Designing an antibody against a Zooshikella ganghwensis GIY-YIG nuclease family protein

The surface this antibody covers on its target, a GIY-YIG nuclease family protein from Zooshikella ganghwensis, consists mainly of the C-terminal helix and tail, a strand mixing hydrophobic and acidic side chains, and part of a neighbouring helix. All structures and outcomes here are a model's plausible estimates, computed rather than measured.

Target: MVKAAIQLNRYTSIKQASVHLLLMKKEPPTQQNWFVYLIDSDAGLYCGITTNVNRRFSEHLSGKGAKFFRRAAPKQIVYVECCANRADASQRENQIKRLTRKQKLQLIANTQ

Starting antibody Fv: VH: EVQLVESGGGLVQPGGSLRLSCAASGYTFSGYSYHWVRQAPGKGLEWVGYNNAYYGVTNYNEKFKGRFTISSDKSKNTAYLQMNSLRAEDTAVYYCSRYQFGQGFAYWGQGTLVTVSS VL: DIQMTQSPSSLSASVGDRVTITCRASQAINYLLAWYQQKPGKAPKLLIYSVSNLQTGVPSRFSGSGSGTDFTLTISSLQPEDFATYYCQESGLDSATFGQGTKVEIK

Here is the predicted structure of the unmutated complex.
Amino acid sequence: MVKAAIQLNRYTSIKQASVHLLLMKKEPPTQQNWFVYLIDSDAGLYCGITTNVNRRFSEHLSGKGAKFFRRAAPKQIVYVECCANRADASQRENQIKRLTRKQKLQLIANTQ
Amino acid sequence: EVQLVESGGGLVQPGGSLRLSCAASGYTFSGYSYHWVRQAPGKGLEWVGYNNAYYGVTNYNEKFKGRFTISSDKSKNTAYLQMNSLRAEDTAVYYCSRYQFGQGFAYWGQGTLVTVSS
Amino acid sequence: DIQMTQSPSSLSASVGDRVTITCRASQAINYLLAWYQQKPGKAPKLLIYSVSNLQTGVPSRFSGSGSGTDFTLTISSLQPEDFATYYCQESGLDSATFGQGTKVEIK
Repeated sequence: MVKAAIQLNRYTSIKQASVHLLLMKKEPPTQQNWFVYLIDSDAGLYCGITTNVNRRFSEHLSGKGAKFFRRAAPKQIVYVECCANRADASQRENQIKRLTRKQKLQLIANTQ
Repeated sequence: EVQLVESGGGLVQPGGSLRLSCAASGYTFSGYSYHWVRQAPGKGLEWVGYNNAYYGVTNYNEKFKGRFTISSDKSKNTAYLQMNSLRAEDTAVYYCSRYQFGQGFAYWGQGTLVTVSS
Repeated sequence: DIQMTQSPSSLSASVGDRVTITCRASQAINYLLAWYQQKPGKAPKLLIYSVSNLQTGVPSRFSGSGSGTDFTLTISSLQPEDFATYYCQESGLDSATFGQGTKVEIK
């Protein structure tokens, strides 16, 4: 996305990741988008969907998100894919969840 | 402001070798991939491959495997395309590009021309 | 390997016309489909990412749609500065593929 190319990347700091996600939020003009994302953590790669990546990451970080992060805190968002609607995002989420860890890393690397 | 600058293009004879560089500046984010895309005169865009040294991933368009090697130097924010056994059909403008996280290839260099001719 | 086939290969249109360019994948692809504009002597410029999302700074007359194998770039009211060649591009697991391009000429 964007001008000034605000990026979801490998911030190791909660503050830096939150600011980066907020700047990444420059939105498409007309339609609410759904996003599929991957979050890195010491417990593995987590895949989810949301309409607001910044808000959802903050929820995960604060303990109000997925149970997955009870084992290890989220480190950073490493992948984002924008889909047109919830159904498409959910289908894509299922596809990504079926990938091996190696394949998820390939997907992440190919789109960095 | 992110900038990508290709260099190392020029005239080379068939069977020769050439190494292209893509220097990135204006930022220090590690972990980015550098993609190479070429365009023969009057033709469309053709993806060559990419490297991401942080994830340890390199992949190529099958067409170029064995002749082309893509690498990068994280400390210099520079990617390289080594081309060997060059043929006339490798004549093209070679671009480097970086995927913008969550988007597409948003950052492109100006391209460097490689001419393979006797 | 996925092939991306654009249609038409070229077209001529008048200022103000609605222009539609299609891109067909040889098999169903994910949502990482983008559209680029390229003018002679210049590098490509990202217009649309993830099928339908407008890159910052791109005029709102550009839009994208599609899913599965069929994708469309639309220019709602063609302007003189839209004379260019347009490419679709998909990103796979560890690869990328461009369509062959569509040249748009202003009448």

Antibody residues are marked HC (heavy chain) or LC (light chain), and unmarked residues belong to the target. Numbering is sequential along each chain. Every step is compared with the working design, the best so far.

1. What do HC G31V and LC L93M do together? Prediction: The variant ranks far lower and is dropped. In the working design, HC Gly31 grazes Gln112, while LC Leu93 rests on Gln103 and Leu107 and shares a backbone hydrogen bond with the latter. The variant cannot be placed reliably, so neither mutation can be singled out.

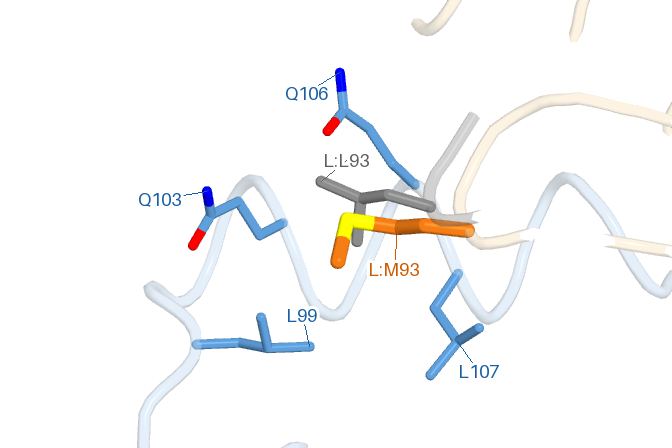
LC L93M near Gln103 and Leu107, with the old side chain gray, the new one orange and target residues blue. Dashes in these pictures mark polar contacts in a single prediction; some don't hold up in repeat predictions, and the text doesn't count them.

2. How does LC L32E fare? Prediction: It is far less likely to bind, by the model, and is discarded. LC Leu32 lies against Tyr79 and Glu81. No dependable structure emerges for the variant, but a negative charge beside Glu81 would plausibly be repelled.

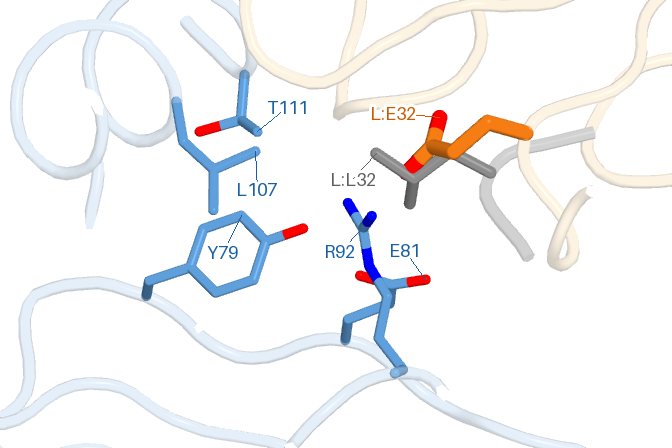
LC L32E beside Tyr79, Glu81 and Arg92.

3. What follows from HC F29S? Prediction: The modelled interaction gets stronger, and the mutation is kept. HC Phe29 leaned on Asn9, whereas the serine only brushes Arg10. The antibody shifts: HC Ser33 moves a hydrogen bond from the backbone of Ala109 to that of Gln112, and HC Asn52 gains one to the Ala109 backbone. Removing the ring may let these loops settle better on the helix end.

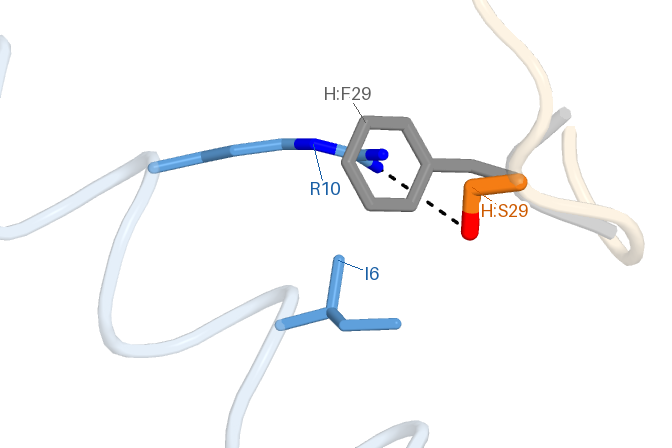
HC F29S near Ile6 and Arg10, with the old binder laid onto the new pose.

4. What is the effect of LC N53R? Prediction: The variant ranks higher and becomes the working design. LC Asn53 lightly touched Asn33 and Cys82; in a shifted pose, the longer arginine also just reaches Leu21 and Glu27. Attraction to Glu27 may contribute, though such faint contacts explain little.

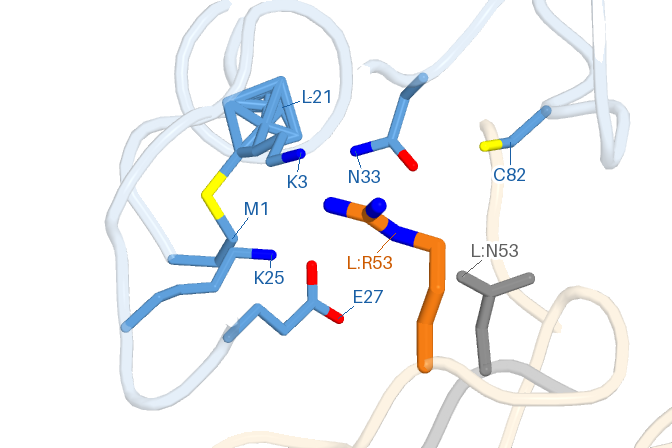
LC N53R among Leu21, Glu27, Asn33 and Cys82.

5. What happens with HC N52V plus LC D94L? Prediction: The pair is far inferior by the score and is left behind. HC Asn52 sits on Ala109 and hydrogen-bonds to its backbone, and LC Asp94 contacts Gln106. The variant's placement is uncertain. Valine cannot make that side-chain bond, but either hydrophobic replacement could be responsible.

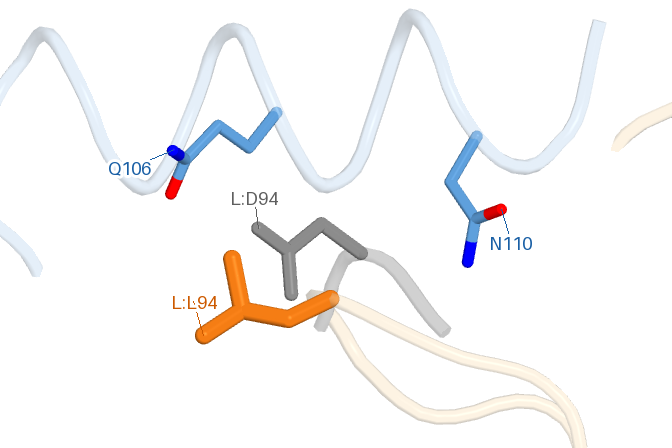
LC D94L near Gln106 and Asn110, with the variant laid onto the earlier pose.

6. What does LC L32F change? Prediction: The modelled interaction gets much weaker, so leucine stays. The model finds no convincing arrangement for the variant. A rigid ring may be too bulky for the space LC Leu32 occupies against Tyr79 and Glu81.

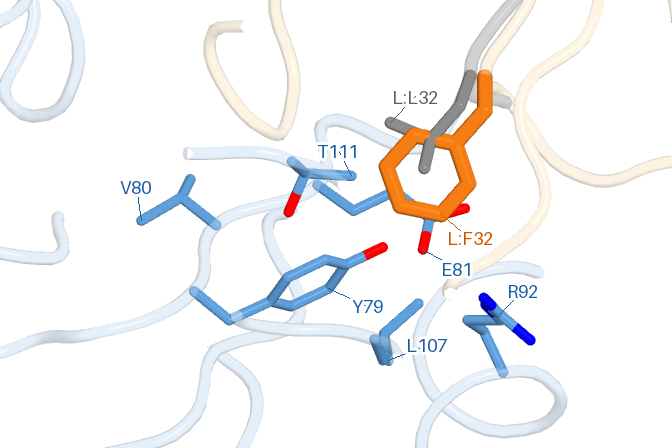
LC L32F beside Tyr79 and Glu81, with the variant laid onto the earlier pose.

7. Where does LC S50I rank? Prediction: It ranks far lower and is rejected. LC Ser50 only skims Cys82, and the isoleucine has no trustworthy position. That slight contact hardly explains the loss, although a larger, branched side chain might crowd the interface.

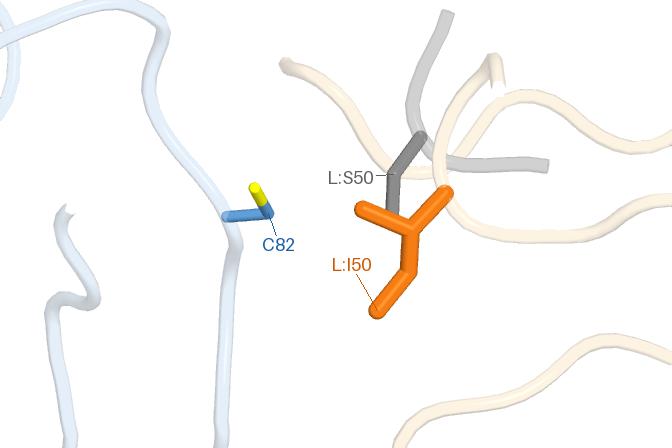
LC S50I next to Cys82.

8. How do HC Y55A and LC D94E fare together? Prediction: They are less likely to bind, by the model, and neither is kept. HC Tyr55 covered Leu105, Ile108, Ala109 and Gln112; alanine retains only Leu105 and Ala109. LC Asp94 lay against Gln106, while the glutamate hydrogen-bonds to Gln16 in a different pose. Lost helix coverage is a possible cause, but the effects cannot be separated.

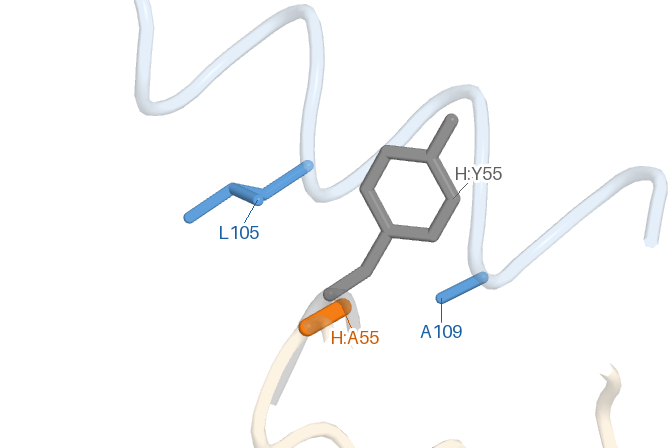
HC Y55A near Leu105 and Ala109, with the old binder laid onto the new pose.

9. What comes of LC Y31I? Prediction: It is predicted to be very harmful and is dropped. LC Tyr31 lies across Glu81, Cys83, Ala84 and Asp88, with a backbone hydrogen bond to Glu81 and a side-chain one to Asp88. The variant yields no reliable complex. Isoleucine lacks a polar group for Asp88, and its branching near the backbone may fit poorly.

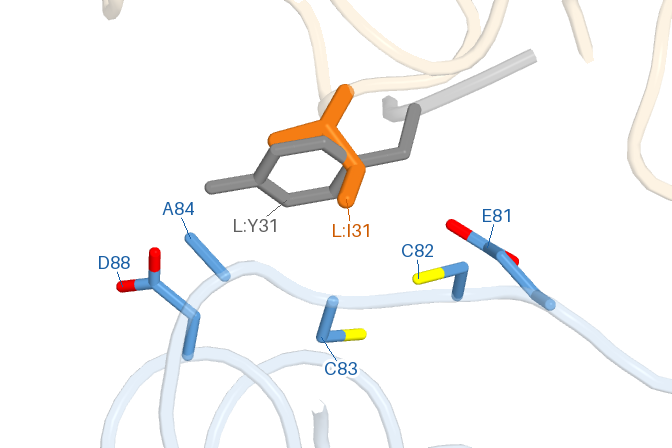
LC Y31I beside Glu81, Cys83, Ala84 and Asp88.

10. How does LC L32N compare? Prediction: It is superior by the score and is carried forward. Where leucine simply pressed against Tyr79 and Glu81, asparagine hydrogen-bonds to Tyr79 and still contacts Glu81. The pose shifts, bringing HC Phe101 onto Leu8 and LC Asn30 onto Glu81. A compact, neutral amide seems to suit this polar spot, avoiding both glutamate's charge and phenylalanine's bulk.

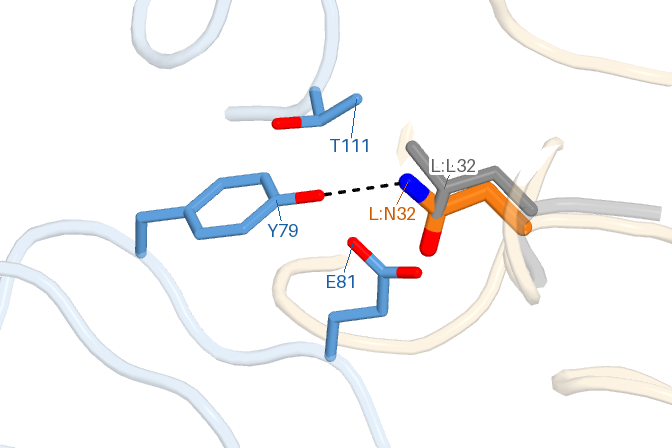
LC L32N with Tyr79, Glu81 and Thr111.

11. What does the reversal LC R53N do? Prediction: The modelled interaction gets much weaker, so arginine remains. In the working design, LC Arg53 now hydrogen-bonds to Asn33; asparagine merely grazes Cys82. Elsewhere, HC Tyr55 loses its packing against Gln112 and LC Tyr31 against Glu81, although HC Tyr50 gains a hydrogen bond to the Gln106 backbone. Arginine's reach probably helps steady the complex.

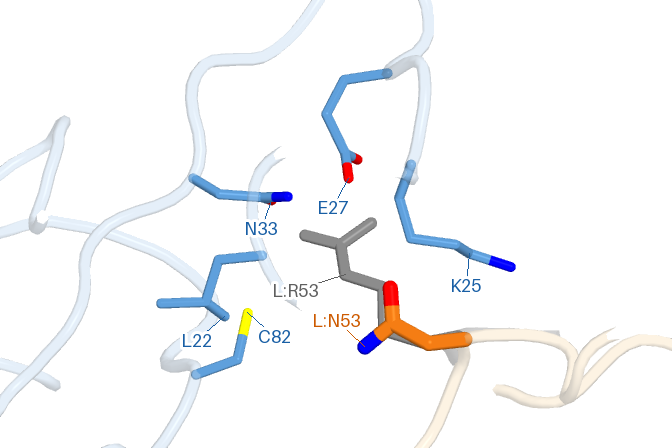
LC R53N near Glu27, Asn33 and Cys82.

12. What results from HC G31S with HC F101L? Prediction: The pair is predicted to be helpful, and both are kept. HC Ser31 brushes Gln112, as glycine did. HC Leu101 retains the ring's contacts with Ile77, Val78 and Tyr79 but gives up Leu8, Val80 and Gln112. As the antibody shifts, HC His35 settles against Asn110, HC Tyr55 and HC Val57 lose Ala109, and HC Tyr55 also loses Gln112. These contacts do not readily explain the gain, and neither mutation can take sole credit.

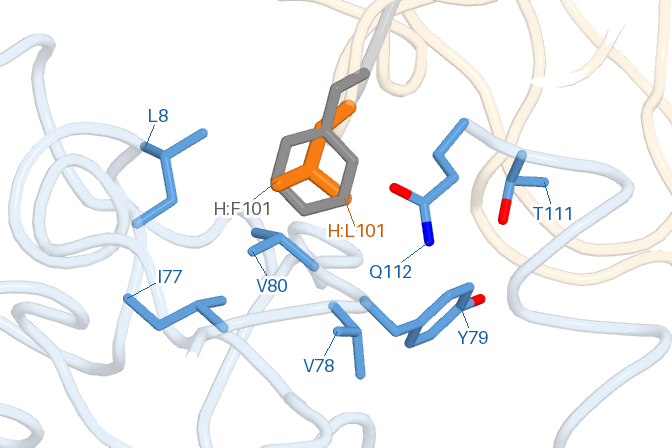
HC F101L beside Ile77, Val78, Tyr79 and Val80.

13. What is the effect of HC L101V? Prediction: The variant ranks lower and is set aside. HC Leu101 rests on Ile77, Val78 and Tyr79, whereas valine meets Gln112 instead. It appears too short to reach this hydrophobic stretch of strand.

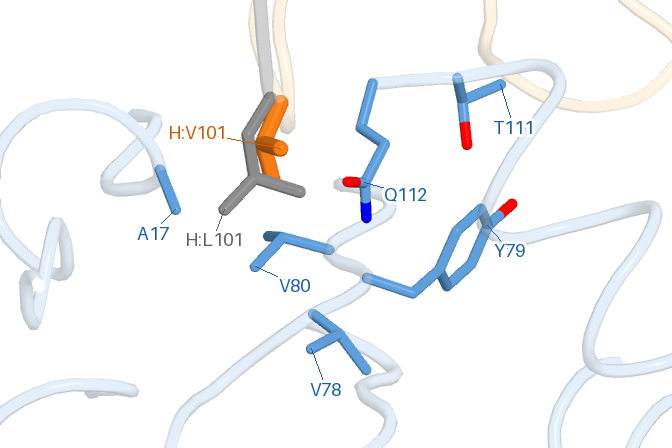
HC L101V near Val78, Tyr79 and Gln112, with the old binder laid onto the new pose.

14. How does LC Y31F fare? Prediction: It is inferior by the score, and tyrosine stays. Phenylalanine preserves the backbone bond to Glu81 and most of the packing, but loses the Cys82 contact and the hydrogen bond to Asp88. This suggests that the hydroxyl matters.

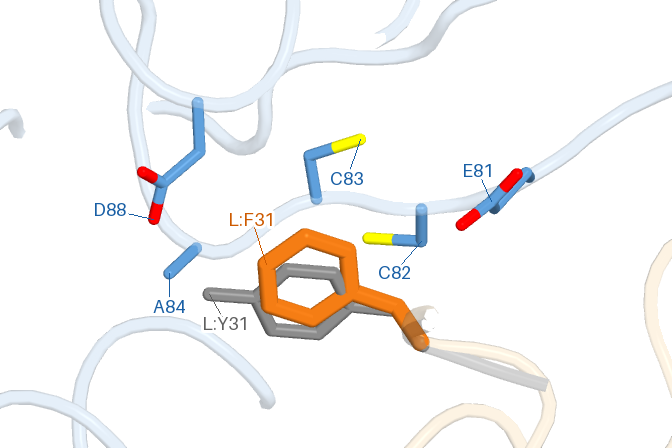
LC Y31F beside Glu81 and Asp88, with the old binder laid onto the new pose.

15. What happens with LC Y31N? Prediction: It ranks about the same, so the working design is unchanged. Asparagine keeps the backbone bond, hydrogen-bonds to both Glu81 and Asp88, and packs against just Glu81 and Cys82. LC Asn30 and LC Asn32 no longer rest on Glu81. Polar bonding seems to offset the lost ring, something neither isoleucine nor phenylalanine can offer through its side chain.

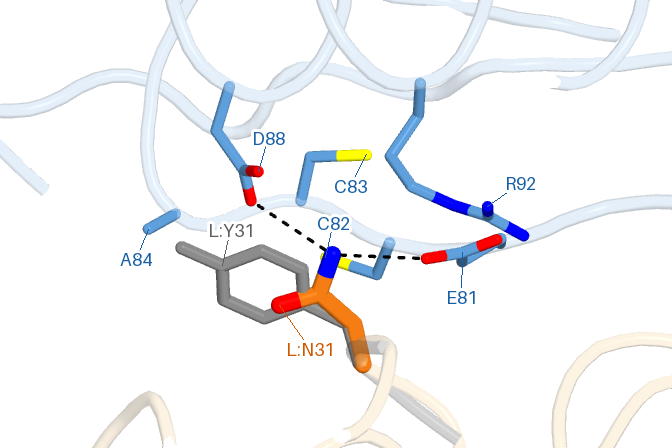
LC Y31N with Glu81, Cys82 and Asp88.

16. What does HC S33L do? Prediction: The variant is far less likely to bind, by the model, and is discarded. HC Ser33 hydrogen-bonds to the backbones of Ala109 and Gln112. With leucine, the model cannot settle on a complex, probably because the hydroxyl is gone and the larger side chain crowds the helix end.

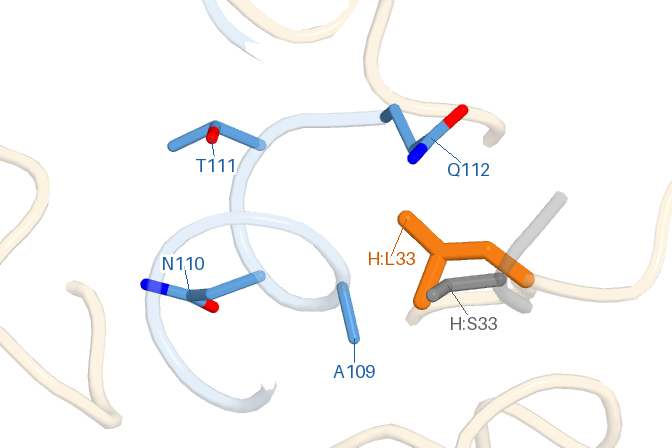
HC S33L near Ala109 and Gln112, with the variant laid onto the earlier pose.

The best design comes from step 12. It carries HC F29S, G31S and F101L with LC L32N and N53R, ranks far higher than the start, and has a confidently predicted interface.

Final design: VH: EVQLVESGGGLVQPGGSLRLSCAASGYTSSSYSYHWVRQAPGKGLEWVGYNNAYYGVTNYNEKFKGRFTISSDKSKNTAYLQMNSLRAEDTAVYYCSRYQLGQGFAYWGQGTLVTVSS VL: DIQMTQSPSSLSASVGDRVTITCRASQAINYNLAWYQQKPGKAPKLLIYSVSRLQTGVPSRFSGSGSGTDFTLTISSLQPEDFATYYCQESGLDSATFGQGTKVEIK

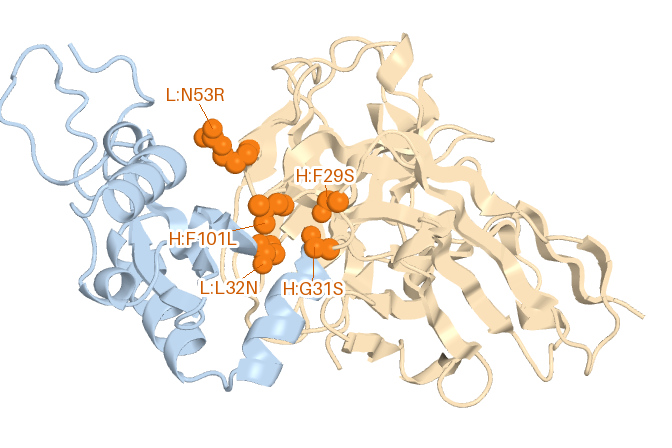
The final complex, with the target pale blue, the antibody pale orange and side chains that differ from the start as orange spheres.

Against this target, the predictions favor a binder that engages both the C-terminal helix and the strand. At the helix end, they favor small, polar HC Ser33 bonding to the target backbone. HC His35, LC Gly92 and LC Ser95 hydrogen-bond to Asn110, while HC Tyr50, HC Asn52, HC Tyr55 and LC Leu93 cover the helix, though none of these was tested alone.

Along the strand, they favor a hydrophobic side chain at HC 101 long enough to reach Ile77 through Tyr79, a compact neutral partner for Tyr79 at LC 32, and a hydrogen-bond donor to Asp88 at LC 31, either tyrosine or asparagine. At the edges, arginine is preferred to asparagine at LC 53, and serine to phenylalanine at HC 29. They argue against negative charge or a ring at LC 32, purely hydrophobic side chains at LC 31, and bulky hydrophobic replacements for HC Ser33 or LC Ser50.